Interviewer: The target is a WG repeat-containing protein from Bacteroidales: MGIRYYYKNGKTGFQTSGGCHLTKAYWDEAWLLDDTDRALVRDGEGYALLRIRSGQLIRLDCDRAAPYGDTLLRIRRNGRYGLMDFEGRTIIPPRYDLLTNHFSQFNIISRRGRYGLLNRQGGWAQPLRYDVILPVNQRGNDRLACIRRHKVVFL

The starting design is a 72-residue minibinder: SEELRRLLKFLKEEMADLQAYDEELEEERRRRRAAGPGGSSQEEMHYLEELIMDVKDTMKGLGEFIEKLERE

Backbone model:
Amino acid sequence: MGIRYYYKNGKTGFQTSGGCHLTKAYWDEAWLLDDTDRALVRDGEGYALLRIRSGQLIRLDCDRAAPYGDTLLRIRRNGRYGLMDFEGRTIIPPRYDLLTNHFSQFNIISRRGRYGLLNRQGGWAQPLRYDVILPVNQRGNDRLACIRRHKVVFL
Amino acid sequence: SEELRRLLKFLKEEMADLQAYDEELEEERRRRRAAGPGGSSQEEMHYLEELIMDVKDTMKGLGEFIEKLERE
């Protein structure tokens, strides 16, 4: 069962693979999620989770949202990051200064000058105990430099 | 101390690398915006915007830590 984007007048909508429009082209931003009937969308009122065939919307309380890995959404609210699942359930509340998976298979997360790591499911792998965690390239290998009390540990 | 000096040197080198990367990403963003709507997909452009945000946030946190160490 295939759902695809279509574009009209600078907006995005959803259609079947055969070209049958499932929605009008309403959205300024749109992502199909892993679920074949679910999307993350943005319009003039903000971000929402959409059930494409029914048209059901669940509005998100955030100023930015995007897919994050295969199963999560990263949201931002008042300059702080958190994670939700595709049902809109909070995994990590939006209270963190940094939350990124761009540099490693771990999520680097920080709050108030302390750094930790999450696994890909949003569970804690390292608590907020490091002074900083950095992506580094060491001998051609991408690694994390974790710094605590002037000591460096590479992961 | 010597240990602290070595750590600061390492961190400043990593900051320089991040700054160079940020400049590359900013140039790429300008290039894609100049190409117009047909130049990059919505998803590709969004990924670049998120990456730039994350690099800048990483630089901010590192800069604050370097300043803290320099006061020690």

Where do they meet?

Designer: Two binder helices lie across a site made mostly of strands. Helix 2 passes target Trp31, Arg64, Arg74 and His102, and both helices reach a hydrophobic stretch around target Leu134 and Ile147. Every structure and outcome here is computed, not measured.

Interviewer: What happens to binding when the binder carries Glu3Tyr and Glu50Tyr?

Designer: Predicted binding deteriorates sharply against the template, our best design so far. Binder Glu3 only grazes the target, whereas Glu50 forms salt bridges with target Arg64 and Arg74. Losing that charge may be the cause, but the variant has no reliable pose to inspect.

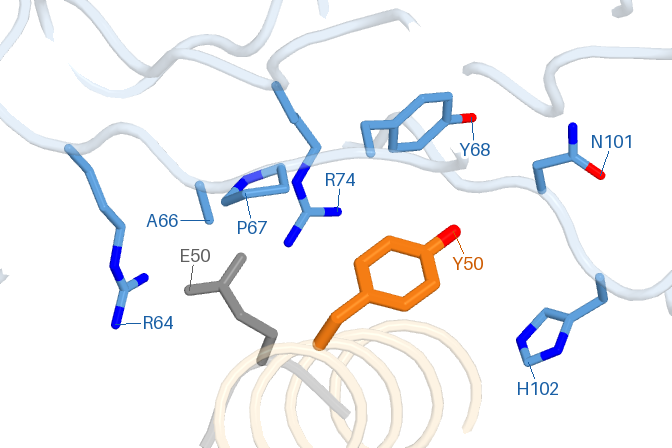
Glu50Tyr near target Arg64 and Arg74, with the old side chain gray, the new one orange and target residues blue. These views use one predicted model apiece and draw its polar contacts as dashes; a bond that most other predictions lack is treated as absent in the text.

Interviewer: Is binding worse or better with Glu14Tyr, Gln42Lys, Glu50His and Asp54Glu?

Designer: Far worse, as modelled. The pose shifts, and binder positions 50 and 54 lose their salt bridges, even though Glu54 keeps its charge. Binder Tyr14 hydrogen-bonds to the target backbone, while Lys42 loses glutamine's bonds. No single replacement can be blamed.

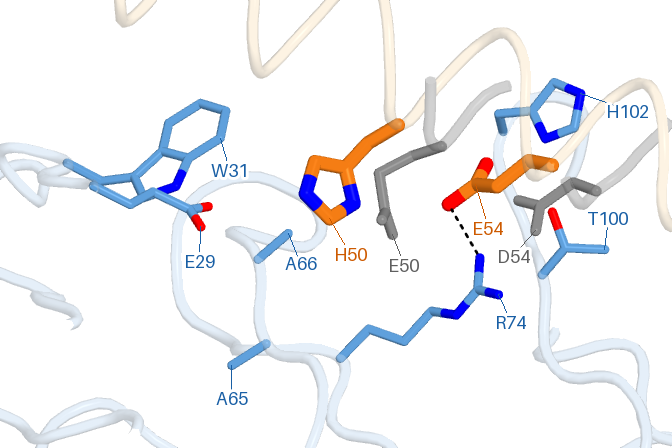
Asp54Glu and Glu50His near target Arg74, Thr100 and His102.

Interviewer: Is the binder improved by Gln42Pro and Tyr47Arg?

Designer: It appears not; the prediction hardly changes. Binder position 42 gives up hydrogen bonds to target Thr12 and Ala30, and position 47 leaves target His102, suggesting those contacts are dispensable.

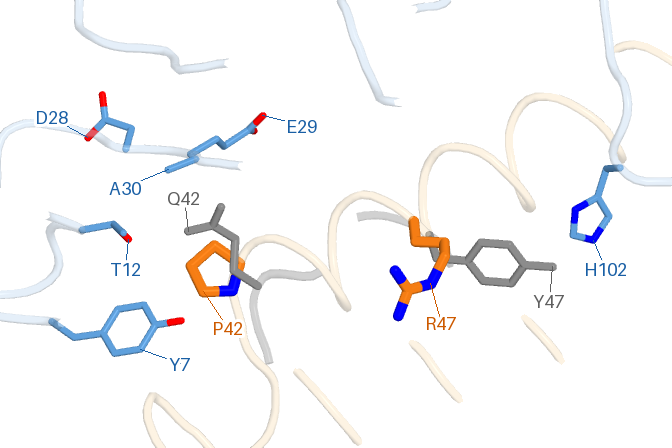
Gln42Pro and Tyr47Arg near target Thr12, Ala30 and His102.

Interviewer: Briefly, how do Leu7Val and Glu72Phe change binding?

Designer: They severely erode predicted binding, leaving no dependable pose. Binder Leu7 rests against target Ile147 and His150, and terminal Glu72 hydrogen-bonds to that histidine. Valine may be too short, and a phenylalanine side chain cannot form such a bond.

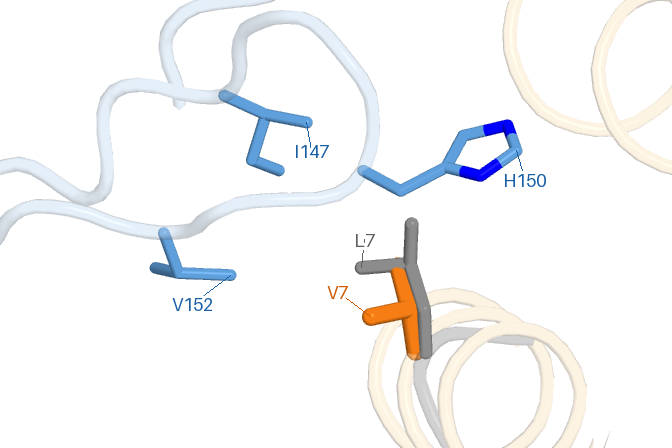
Leu7Val, overlaid on the template's pose, near target Ile147 and His150.

Interviewer: Tell me whether Gln42Pro and Leu51His improve affinity.

Designer: Yes, predicted affinity improves, and this variant becomes the template. Binder His51 lies against target His102 as leucine does, while Pro42 sheds glutamine's hydrogen bonds. Nearby, binder Glu43 gains a bond to the backbone of target Ala30, and binder His46 gains one to target Tyr47. Helix 2 may sit better, though neither replacement is tested alone.

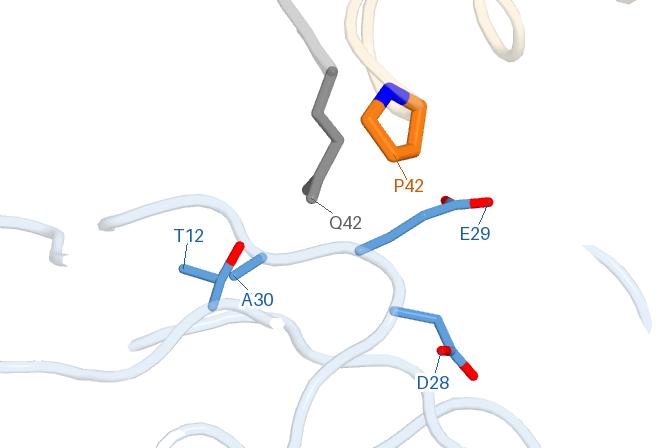
Gln42Pro near target Asp28, Glu29 and Ala30.

Interviewer: True or false: the variant with Glu3Met, Glu14Leu, Glu50Gln and Leu62Glu binds less tightly than the template.

Designer: True, far less tightly in the prediction. The pose shifts, and neutral Gln50 on the binder touches target Tyr68 instead of pairing with the arginines. Binder Glu62 also puts a charge against target Leu134, probably a poor match.

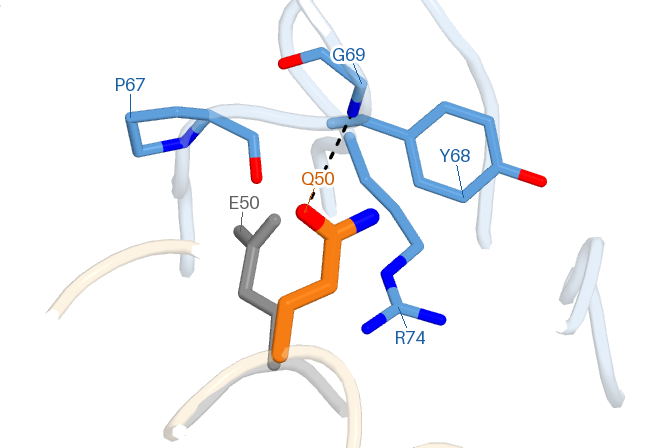
Glu50Gln near target Tyr68 and Arg74, with the template overlaid on the new pose.

Interviewer: What happens with His46Ile and Thr58Ile?

Designer: Binding is expected to stay level. Binder Ile46 still touches target Glu29 and Trp31 but loses histidine's hydrogen bonds. Binder Ile58 nestles against target Leu134, Pro135 and their neighbours, where threonine scarcely reaches. A loss and a gain may cancel.

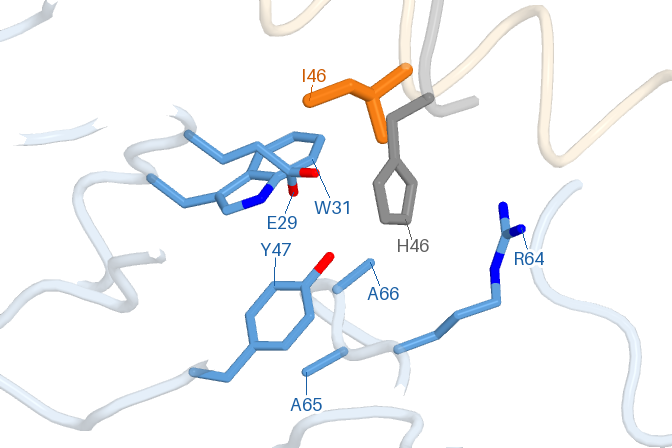
His46Ile near target Glu29, Trp31 and Tyr47.

Interviewer: Is binding worse or better with Glu3Trp and Pro42Thr?

Designer: Much worse by prediction, with no trustworthy pose. In the template, binder Glu3 leans on target His150, and Pro42 only brushes target Asp28 and Glu29. These modest contacts don't explain so large a drop.

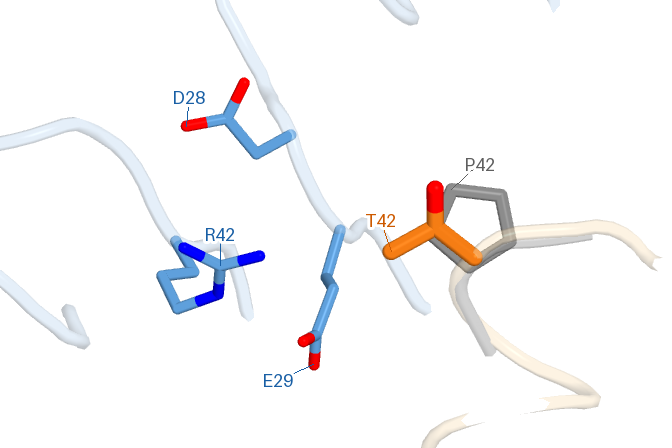
Pro42Thr, overlaid on the template's pose, near target Asp28 and Glu29.

Interviewer: Is the binder improved by Pro42Arg and Glu43Tyr?

Designer: It appears not; modelled binding worsens. Binder Arg42 gains a hydrogen bond to the backbone of target Asp28, but Tyr43, though still against target Trp31, loses the bond to target Ala30. Binder His46 also loses hydrogen bonds, which may add to the cost.

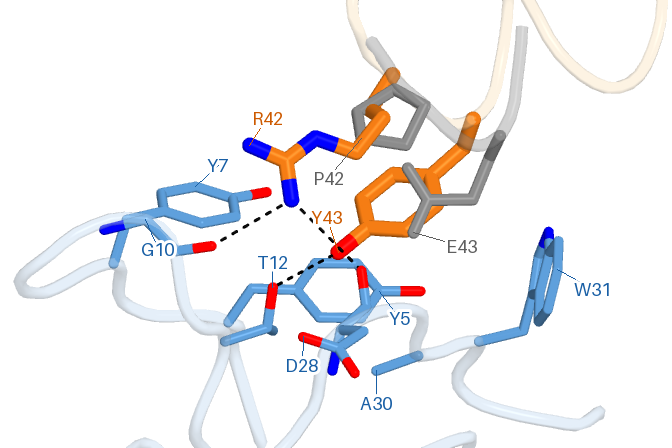
Glu43Tyr and Pro42Arg near target Asp28, Ala30 and Trp31.

Interviewer: How do Glu43Leu and Leu69Ile change binding?

Designer: They greatly erode computed binding. Binder Leu43 touches target Trp31 and Pro67 but cannot make glutamate's hydrogen bond, and binder His46 parts from target Tyr47. Binder position 69 has little contact either way, so position 43 seems the likelier cause.

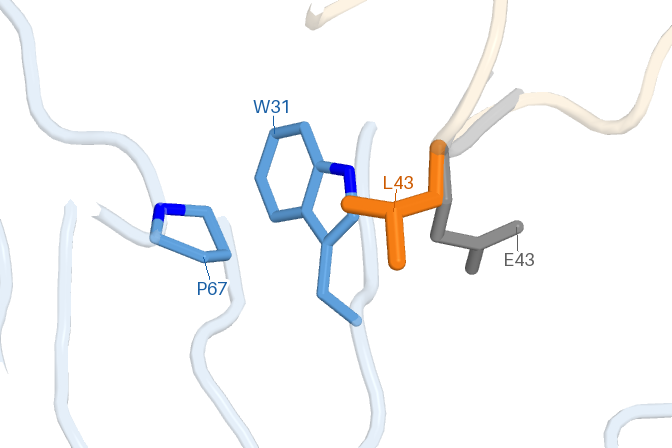
Glu43Leu near target Trp31 and Pro67, with the template overlaid on the new pose.

Interviewer: Do Glu14Trp, His51Thr, Asp54His and Thr58Ile improve affinity?

Designer: No, predicted affinity drops steeply, and no convincing pose emerges. Binder Asp54 normally pairs with target Arg74 and hydrogen-bonds to target His102. Removing that acid is a plausible cause, but the other three replacements may contribute.

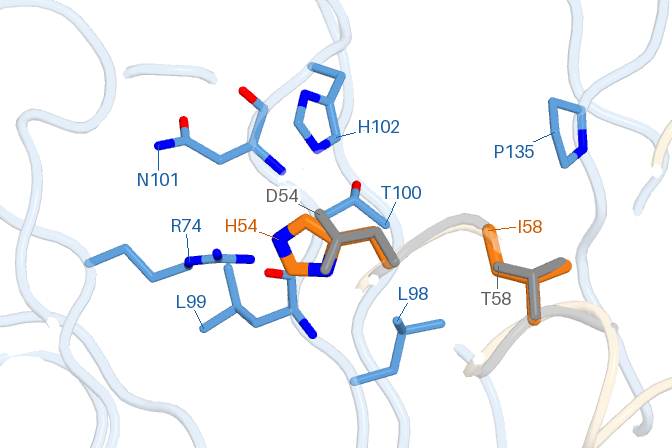
Asp54His and Thr58Ile, overlaid on the template's pose, near target Arg74, His102 and Pro135.

Interviewer: True or false: the variant with Glu43Arg and Glu49Arg binds less tightly than the template.

Designer: True, according to the prediction. Binder Arg43 stays against target Trp31 without bonding to target Ala30, and binder His46 again loses hydrogen bonds. Binder position 49 loses its faint contact with target Arg64, which a positive charge might repel.

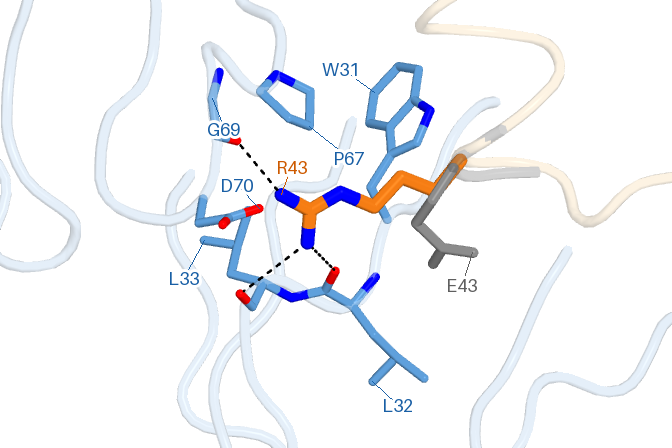
Glu43Arg near target Trp31 and Pro67, with the template overlaid on the new pose.

Interviewer: What happens with Pro42Ser and Tyr47Gln?

Designer: Predicted binding deteriorates. Neither new side chain holds a lasting contact, whereas binder Tyr47 in the template meets target Trp31, Ala66 and Pro67. Binder Pro42 touches little but may shape the start of helix 2, so the lost contacts need not be the cause.

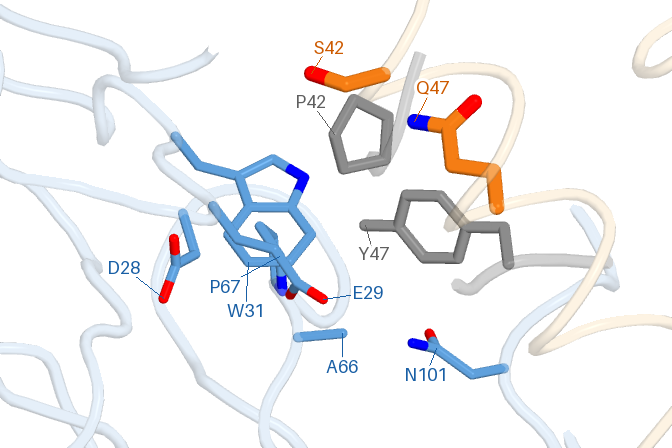
Tyr47Gln and Pro42Ser near target Asp28, Trp31 and Pro67.

Interviewer: Is binding worse or better with Glu14Tyr, Leu18Asp, Asp57Gln and Leu62Val?

Designer: Far worse, as computed. Binder Tyr14 and Val62 still reach target Leu134, and Gln57 meets target Leu98. However, binder Asp18 loses leucine's contact with target Pro135, and binder Phe10 leaves target Ala145 and Phe154. Helix 1 may be losing its hydrophobic footing.

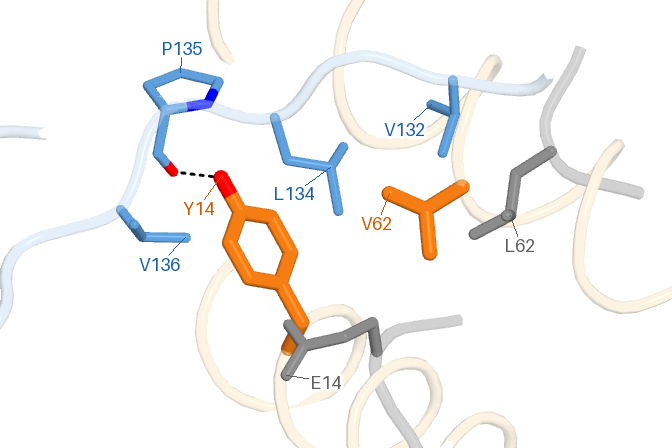
Glu14Tyr and Leu62Val near target Leu134, Pro135 and Val136.

Interviewer: Is the binder improved by Tyr47Ala, Thr58Ile, Glu64Ala and Phe65Tyr?

Designer: It appears so; predicted binding improves, and all four enter the template. Binder Ile58 turns threonine's glancing contact into packing against target Leu98, Thr100, Leu134 and Pro135. Binder Tyr65 keeps phenylalanine's partners, target Asp131, Val132 and Ile147. Binder Ala47 gives up tyrosine's contacts, and position 64 has none either way. Filling the largely hydrophobic space at 58 plausibly helps, but no variant isolates it, and the earlier ones carrying it show no gain.

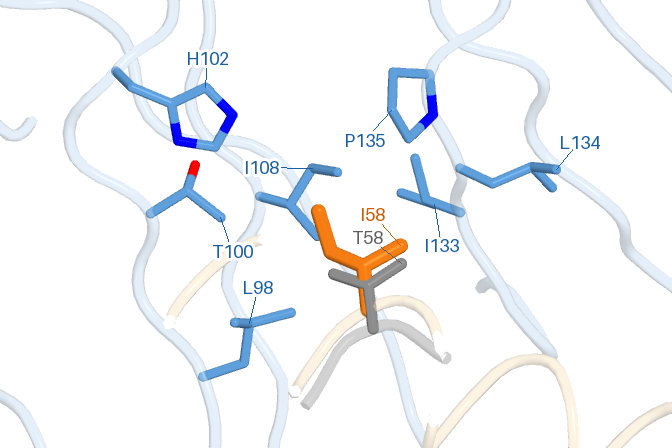
Thr58Ile near target Leu98, Thr100, Leu134 and Pro135.

Interviewer: How do Glu50Asp and Asp57Ser change binding?

Designer: They leave modelled binding about as it is, so the template stays. Binder Asp50 retains the salt bridges to target Arg64 and Arg74, suggesting charge matters more than length here. Binder position 57 remains only lightly engaged.

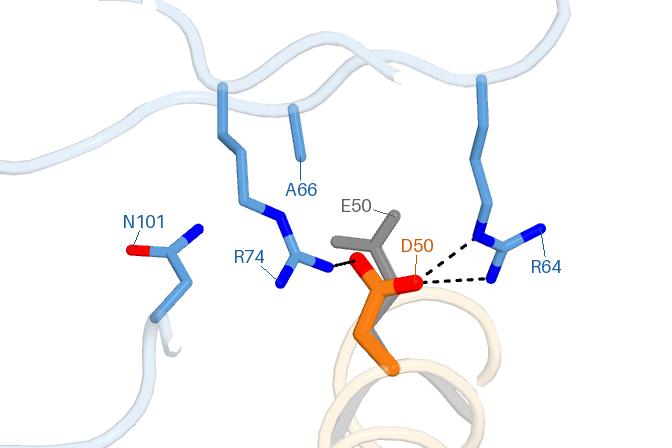
Glu50Asp near target Arg64 and Arg74.

Interviewer: Tell me whether Glu43Asp and Tyr65Arg improve affinity.

Designer: No, expected affinity drops. The binder's shorter Asp43 hydrogen-bonds to target Tyr5 instead of Ala30. Binder Arg65 gains a salt bridge with target Asp131 but leaves target Ile147. The new bonds apparently don't make up for the losses.

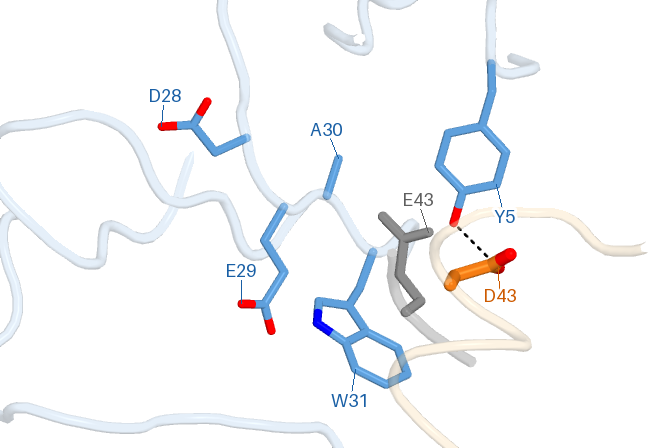
Glu43Asp near target Tyr5, Ala30 and Trp31.

Interviewer: Which design is best overall?

Designer: The one carrying Gln42Pro, Tyr47Ala, Leu51His, Thr58Ile, Glu64Ala and Phe65Tyr. It is predicted to bind far better than the start, with a confidently modelled interface: SEELRRLLKFLKEEMADLQAYDEELEEERRRRRAAGPGGSSPEEMHALEEHIMDVKDIMKGLGAYIEKLERE

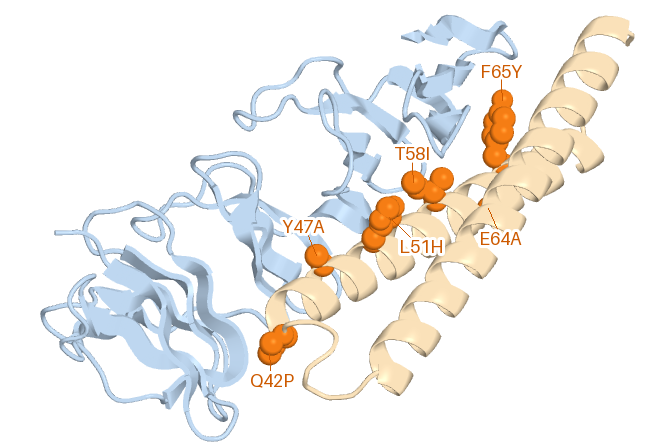
The final complex, with the target pale blue, the binder pale orange and side chains that differ from the start as orange spheres.

Interviewer: What does this target want from a binder?

Designer: The predictions favor acids on helix 2 facing target Arg64 and Arg74: glutamate or aspartate at binder position 50, and aspartate at 54. Beside target Trp31, they favor hydrogen bonding from binder Glu43 and His46, in a design that also carries Pro42 and His51.

Along the target's hydrophobic stretch from Leu134 to Phe154, they favor binder Leu7, Phe10, Leu18, Ile58 and Leu62, with an aromatic ring at 65. Binder positions 47, 57 and 64 can accept small side chains.

They argue against removing the central acids, replacing binder Glu43, or putting charges at binder positions 18, 62 and 65. Because every variant combines replacements, each of these preferences remains an inference.